# Minibinder design against a SiaC family protein

The target was a SiaC family regulatory phosphoprotein domain-containing protein from Cytophagales.

Target sequence, possibly a single domain: MKNIFLEETDDGPQLNFNFNDGVFEVKGTSMPEHPDEYYREVLTHLQIYVDDPTASKTTMVFKFLYFNTGTNPIIMRLLETLEKLMDKSHKVEVQWVYEHDDMDMKEVGEYFNALTQLDIKLFPIESID

Starting binder sequence: NEEEREEAIEEIEEIFRQIVIFLLRLAAEAKKRGDEDGYEYFLRLWERLSRFAHDFDRLMRKQ

Predicted starting complex, target first:
């Protein structure tokens, strides 16, 4: 399965999905007019990966500076897809990285952690570049 | 005037964002207390409002 790398654009964040290592990262600002189209490839490949994972452990990292409301269903689909790995007793870690003064982003990460079976770890940092 | 209209639209969009976050919190709280019907209800509202607010943003930005 090929890795996916998409540089950040005005429309959406950097996407760096390494299926060989089981390390997936979403970084920057998500403002797509059509979120389903922007994220379609990573969602499709992630669904295939979780059915027969090639790595022994999986890590998903969210580094959002901002995301529009249209991105909300995408985030939930990513998390629900990752939850399938827990049915296989596969180790899954989710990191929710946020700028330390962005209390709204912190709260959203806490709510997603409560809504899923995943262990979502919250990491305040000074700046997401 | 156009500046006032843009400010009003931005205020409406911020209100939608706040309601969306509030619905997510309600879903999370329902999940924590074991209220599966409440969890599903608030999560469904959260998803539907997220999509509606996004469509509103697209419509307003197109014009």
């Amino acid at each position: 399965m090929k890795n996916i790398f998409l540089e950040e654009t005005d429309d959406g964040p950097q996407l760096n999905f390494n299926f060989n290592d089981g390390v997936f990262e979403v970084k920057g600002t998500s403002m797509p007019e059509h979120p389903d189209e922007y994220y379609r490839e990573v969602l499709t490949h992630l669904q295939i990966y979780v059915d027969d994972p090639t790595a022994s452990k999986t890590t998903m990292v969210f580094k959002f500076l901002y995301f529009n409301t249209g991105t909300n269903p995408i985030i939930m689909r990513l998390l629900e897809t990752l939850e399938k790995l827990m049915d296989k007793s596969h180790k899954v870690e989710v990191q929710w990285v946020y700028e330390h003064d962005d209390m709204d982003m912190k709260e959203v990460g806490e709510y997603f952690n409560a809504l899923t079976q995943l262990d979502i770890k919250l990491f305040p940092i000074e700046s997401i570049d | 005037n156009e500046e006032e209209r843009e400010e009003a639209i931005e205020e409406i969009e911020e209100i939608f964002r706040q309601i969306v976050i509030f619905l997510l919190r309600l879903a999370a709280e329902a999940k924590k207390r074991g209220d599966e019907d409440g969890y599903e209800y608030f999560l469904r509202l959260w998803e539907r409002l997220s999509r509606f607010a996004h469509d509103f943003d697209r419509l307003m930005r197109k014009q």

All structures and binding outcomes described here were predicted by a model, not measured.

## 1. L43Q

L43, on the binder's second helix, only grazed the target's M76 and L115. Replacing it with glutamine was computed to be unfavorable, so the starting sequence remained the working design. Q43 made no steady target contact. A polar amide probably suited this hydrophobic neighborhood less well than leucine.

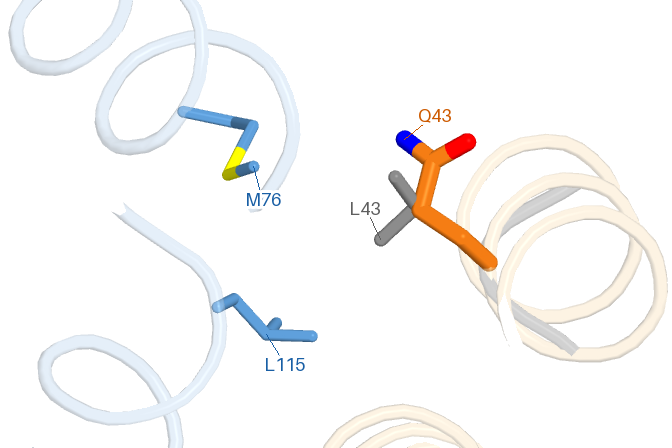
L43Q near target M76 and L115, with the old side chain in gray, the new one in orange and target residues in blue. These views use one predicted model apiece and draw its polar contacts as dashes; some don't hold up in repeat predictions, and the text doesn't count them.

## 2. R17K

R17, on the binder's first helix, lightly touched target Y66, F67, T69 and D104. With lysine there, predicted binding was essentially unchanged, and arginine stayed. K17 hydrogen-bonded to target Y66, while binder H54 lost its backbone hydrogen bond to target T69. The two long, positive side chains seemed interchangeable here.

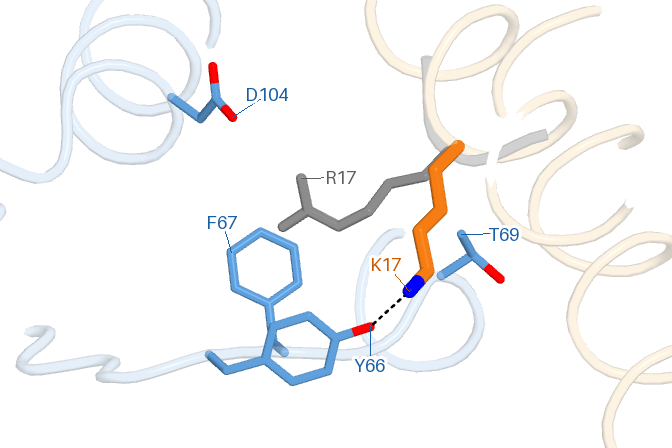
R17K with target Y66, F67, T69 and D104.

## 3. A28D

A28, in the binder's first helix, rested against target Y111 and L115. The aspartate variant was predicted to bind much more weakly and was dropped. D28 reached only Y111, and binder L24 lost target F112, while the binder's S50 and A53 lost T69. New contacts from binder K31 and Y39 to target L115 did not compensate. Burying a carboxylate against this hydrophobic patch was probably costly.

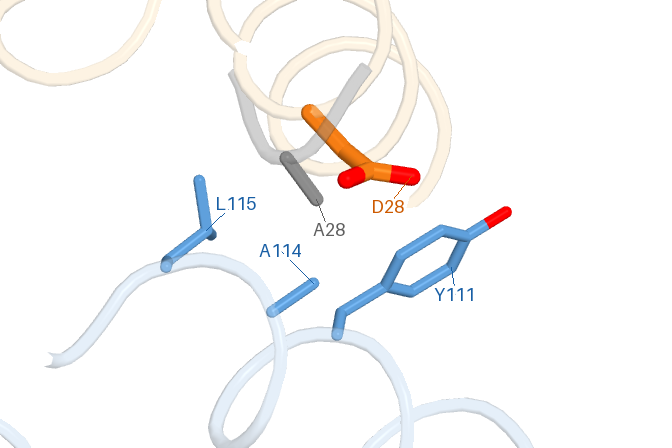
A28D with target Y111, A114 and L115.

## 4. V20K

Binder V20, also in the first helix, brushed target T69 and N72. Lysine in its place was computed to be strongly unfavorable and was rejected. The model found no reliable binding arrangement, so new contacts could not be assigned. A long, charged side chain may not have fitted in the space that valine occupied.

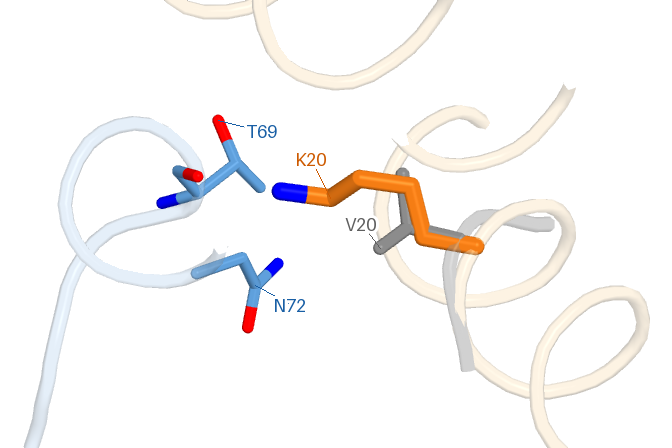
V20K laid onto the earlier design's pose, with target T69 and N72.

## 5. S50A

S50, in the binder's second helix, hydrogen-bonded to target N72, lay against P73 and made a backbone hydrogen bond to T69. The alanine variant was predicted to bind more tightly and became the working design. A50 kept the T69 and P73 contacts and gave up the bond to N72. Binder Q18 and I21 also reached target D104, and K31 met L115. A small nonpolar group may have suited the proline ring better than a hydroxyl, and alanine generally stabilizes helices.

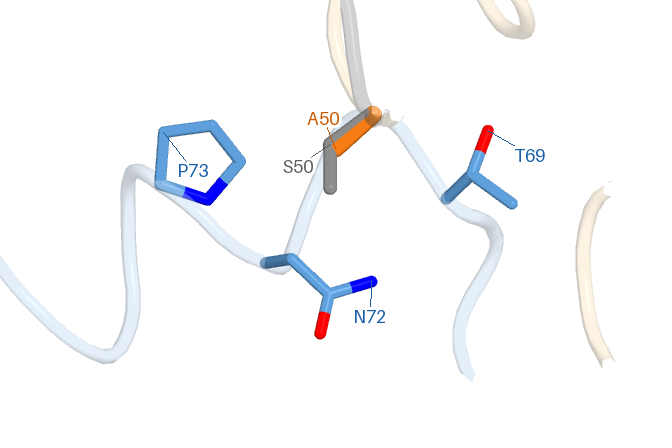
S50A with target T69, N72 and P73.

## 6. Y39K and A53I

This variant changed two residues in the binder's second helix: Y39, which touched target L115, and A53, which touched T69. The pair was computed to be about neutral and was not kept. Both new side chains retained those partners. Binder K31, L43 and E47 gained contacts with target A114, L115 and P73 respectively, while A50 lost its backbone hydrogen bond to T69. The mutations could have been individually harmless or could have offset each other.

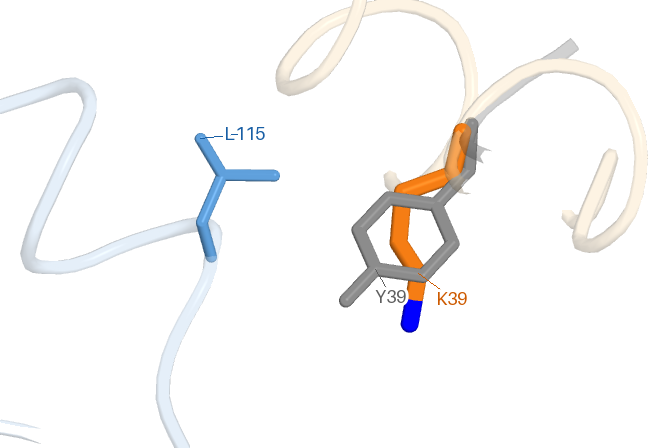
Y39K with target L115.

## 7. A53V

Here binder A53, still against target T69, was changed on its own. Valine was computed to be unfavorable, and alanine stayed. V53 still touched T69, but binder A50 lost its backbone hydrogen bond to that residue. The contacts did not explain the result, since the neutral variant carrying the larger isoleucine had lost the same bond.

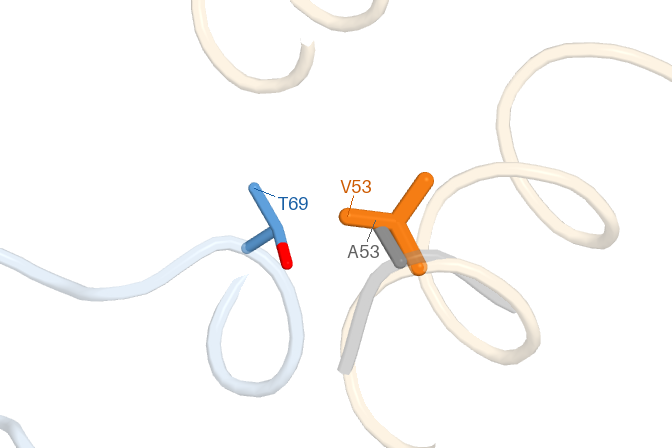
A53V with target T69.

## 8. R25K

R25, on the binder's first helix, lay against target Y111. Lysine made no appreciable difference to predicted binding and was not adopted. K25 kept the contact, probably because either residue could lay its aliphatic stem along the ring.

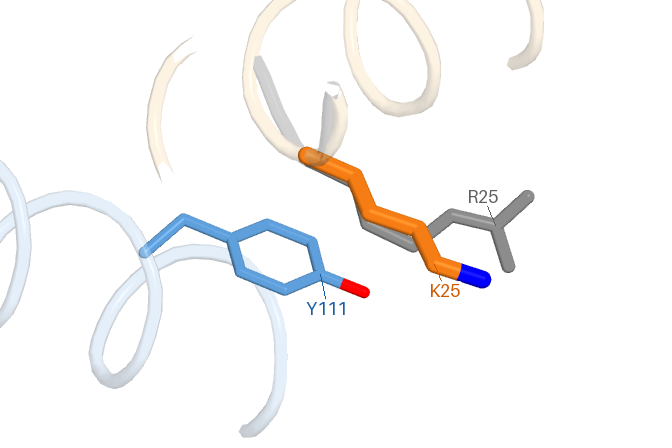
R25K with target Y111.

## 9. L43K and H54R

Binder L43 grazed target M76 and L115. H54, further along the same helix, hydrogen-bonded to the backbone of the target's loop residues P32 and E33, and touched E33, P35 and G70. The double mutation was computed to be highly unfavorable and was discarded.

K43 formed a salt bridge with target E80, but R54 kept only P35 and G70. Binder I21 lost target D104, and A50 lost its bond to T69. Losing the loop hydrogen bonds and placing a charge beside hydrophobic residues could both have contributed.

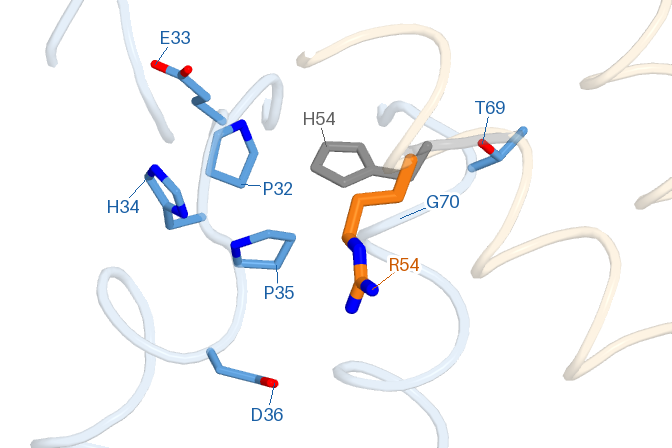
H54R with the target's P32 to D36 stretch, T69 and G70.

## 10. H54D

Binder H54, with its hydrogen bonds to the target's P32 and E33 backbone, was next mutated alone. With aspartate, the binder was predicted to bind more weakly, so histidine stayed. Like arginine, D54 retained only P35 and G70. Binder R17 gained a bond to the target's F67 backbone, while Q18 and I21 lost D104. Histidine seemed to have the right reach and geometry for the loop, and aspartate may also have been repelled by E33.

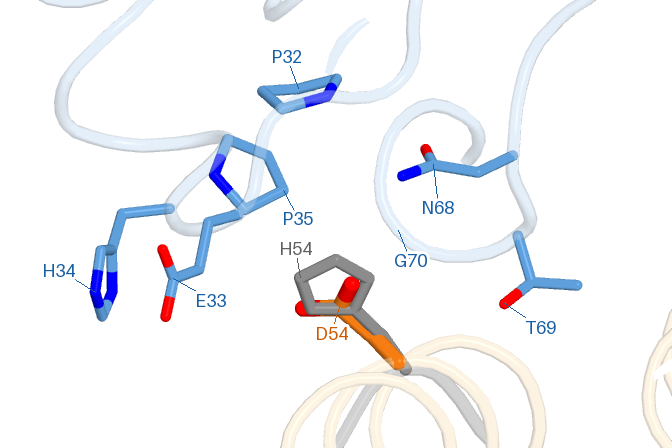
H54D with target P32 to P35 and N68 to G70.

## 11. F16Y and R17Q

On the binder's first helix, F16 skimmed target T69. In the working design, its neighbor R17 touched target Y66 and formed a salt bridge with D104. Together, the mutations were computed to be favorable, and both joined S50A in the working design.

Y16 still only skimmed T69, but Q17 lay against it and hydrogen-bonded to target N72 and the F67 backbone. Binder E13 also engaged T69, with hydrogen bonds to its side chain and backbone. This network apparently outweighed the loss of the D104 contacts and of binder A50's bond to T69. Glutamine, able to both donate and accept hydrogen bonds, was the likelier contributor, but neither mutation was tested alone.

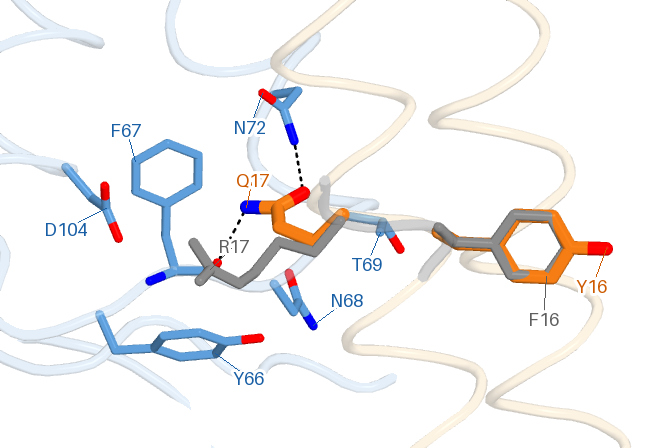
R17Q and F16Y with target Y66 to T69, N72 and D104.

## 12. E13S and Q17Y

Binder E13 hydrogen-bonded to target T69, and Q17 to F67 and N72. Mutating both gave a variant predicted to bind more weakly, which was set aside. S13 had no lasting target contact, Y17 touched only Y66, and binder H54 lost its backbone bond to T69. Serine was probably too short and tyrosine the wrong shape to sustain the network, though their effects could not be separated.

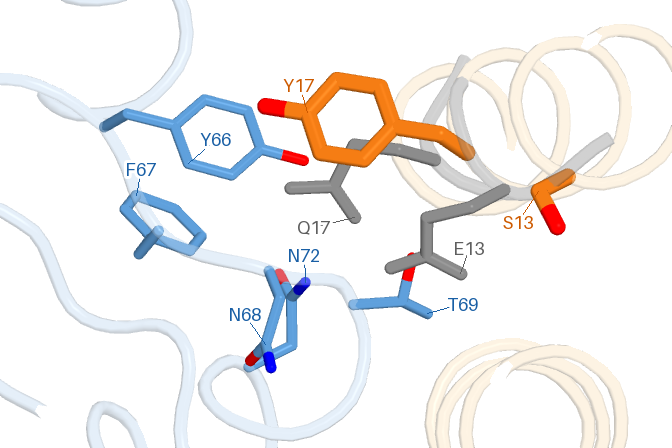
Q17Y and E13S with target Y66 to T69 and N72.

## 13. A50L

In the working design, binder A50 touched only target P73. Leucine was computed to be very unfavorable, and alanine was retained. L50 touched T69 and N72 as well as P73, and binder Q17 gained a backbone bond to T69, but E13 lost T69 entirely. The larger side chain probably crowded the site, so its added contacts came at the expense of the polar network.

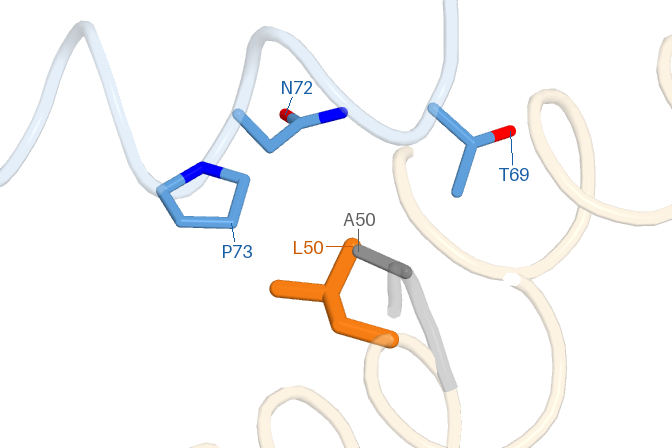
A50L with target T69, N72 and P73.

## 14. E13G and R25Q

These mutations replaced binder E13, hydrogen-bonded to target T69, and binder R25, which lay along Y111. Weaker binding was predicted, and neither was carried forward. G13 made no steady contact, whereas Q25 kept Y111 and added a hydrogen bond to it. The loss of glutamate's bonds, perhaps with glycine loosening the helix, was the more plausible cause, though it was not isolated.

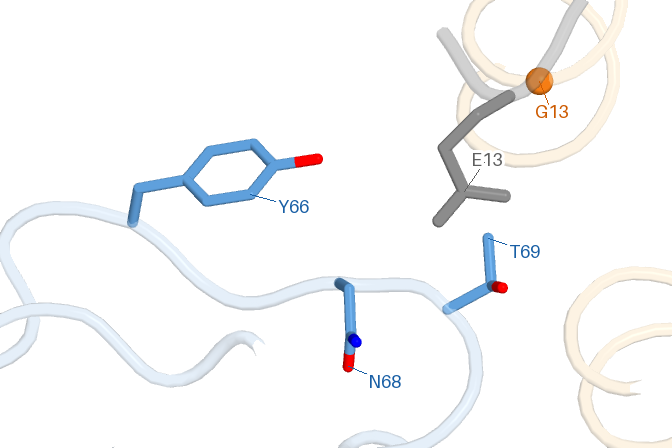
E13G with target Y66, N68 and T69.

## 15. Y16M and K31R

Both binder residues made only glancing contacts, Y16 with target T69 and K31 with A114 and L115. The variant was predicted to bind far more weakly, leaving the working design as it was. R31 met L115 and hydrogen-bonded to its backbone, but M16 had no steady contact and binder E13 lost T69. The aromatic ring at position 16 may have helped position E13, although K31R could also have been responsible.

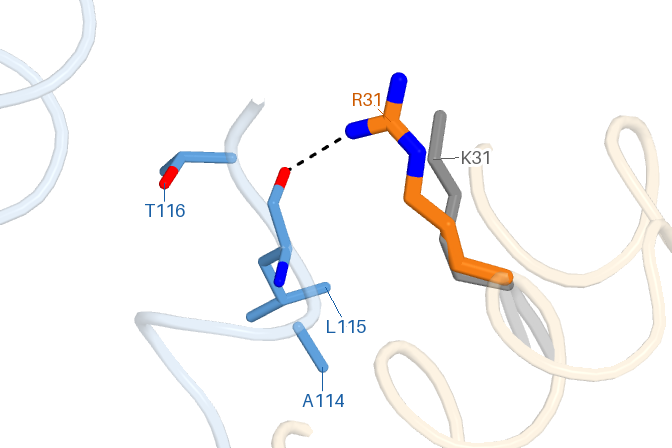
K31R with target A114, L115 and T116.

## 16. Q17T

Binder Q17 linked the target's F67 backbone and N72 while resting against T69. Threonine was computed to be strongly unfavorable and was not kept. T17 only brushed T69, and binder E13 lost its hold on that residue too. New contacts from binder K31 and E47 to target L115 and P73 did not make up for this. Threonine was probably too short to bridge the site, and this single mutation supported a central role for glutamine.

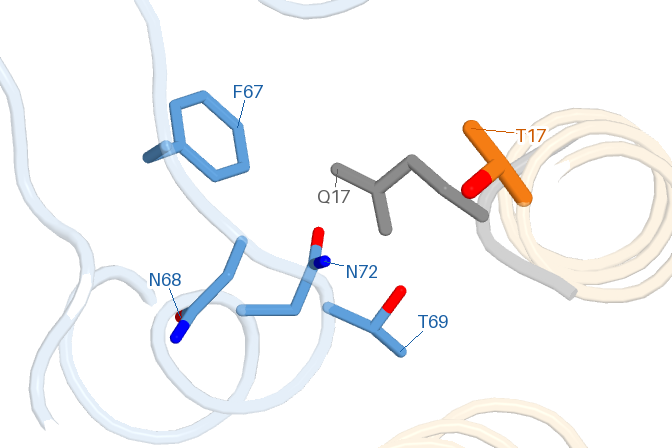
Q17T with target F67, N68, T69 and N72.

## Final design and what the predictions favored

The best design was variant 11, carrying F16Y, R17Q and S50A. It was predicted to bind far more tightly than the start, with a confidently modelled interface.

Final sequence: NEEEREEAIEEIEEIYQQIVIFLLRLAAEAKKRGDEDGYEYFLRLWERLARFAHDFDRLMRKQ

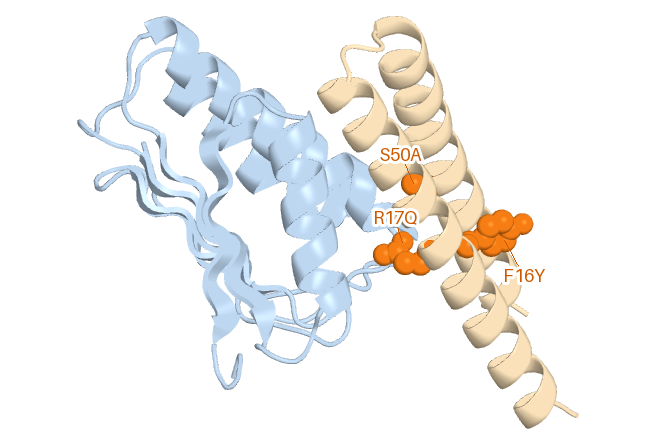
The final complex, with the target in pale blue, the binder in pale orange and side chains that differ from the start as orange spheres.

The predictions favored a binder that covered the target's hydrophobic patch at V108, Y111, F112 and L115. The binder's I21, L24, A27, A28 and Y39 did this, with W46 reaching across target N72, M76 and F112. Of these, only A28 was tested alone, and it was preferred to aspartate. Nearby, leucine was preferred to glutamine at binder position 43, while position 25 accepted arginine or lysine.

Around target F67, T69 and N72, the predictions favored polar side chains long enough to form a hydrogen-bond network: glutamine at binder position 17 and, on less direct evidence, glutamate at 13, perhaps supported by an aromatic residue at 16. They also favored histidine at 54 for the loop around target E33, and alanine at 50, facing P73. At 53, alanine was preferred to valine.

The changes to avoid were lysine at binder position 20, a negative charge at 28 or 54, bulk at 50 and a short side chain at 17. Added contacts did not in themselves improve predicted binding, especially when the hydrogen bonds around target T69 were lost.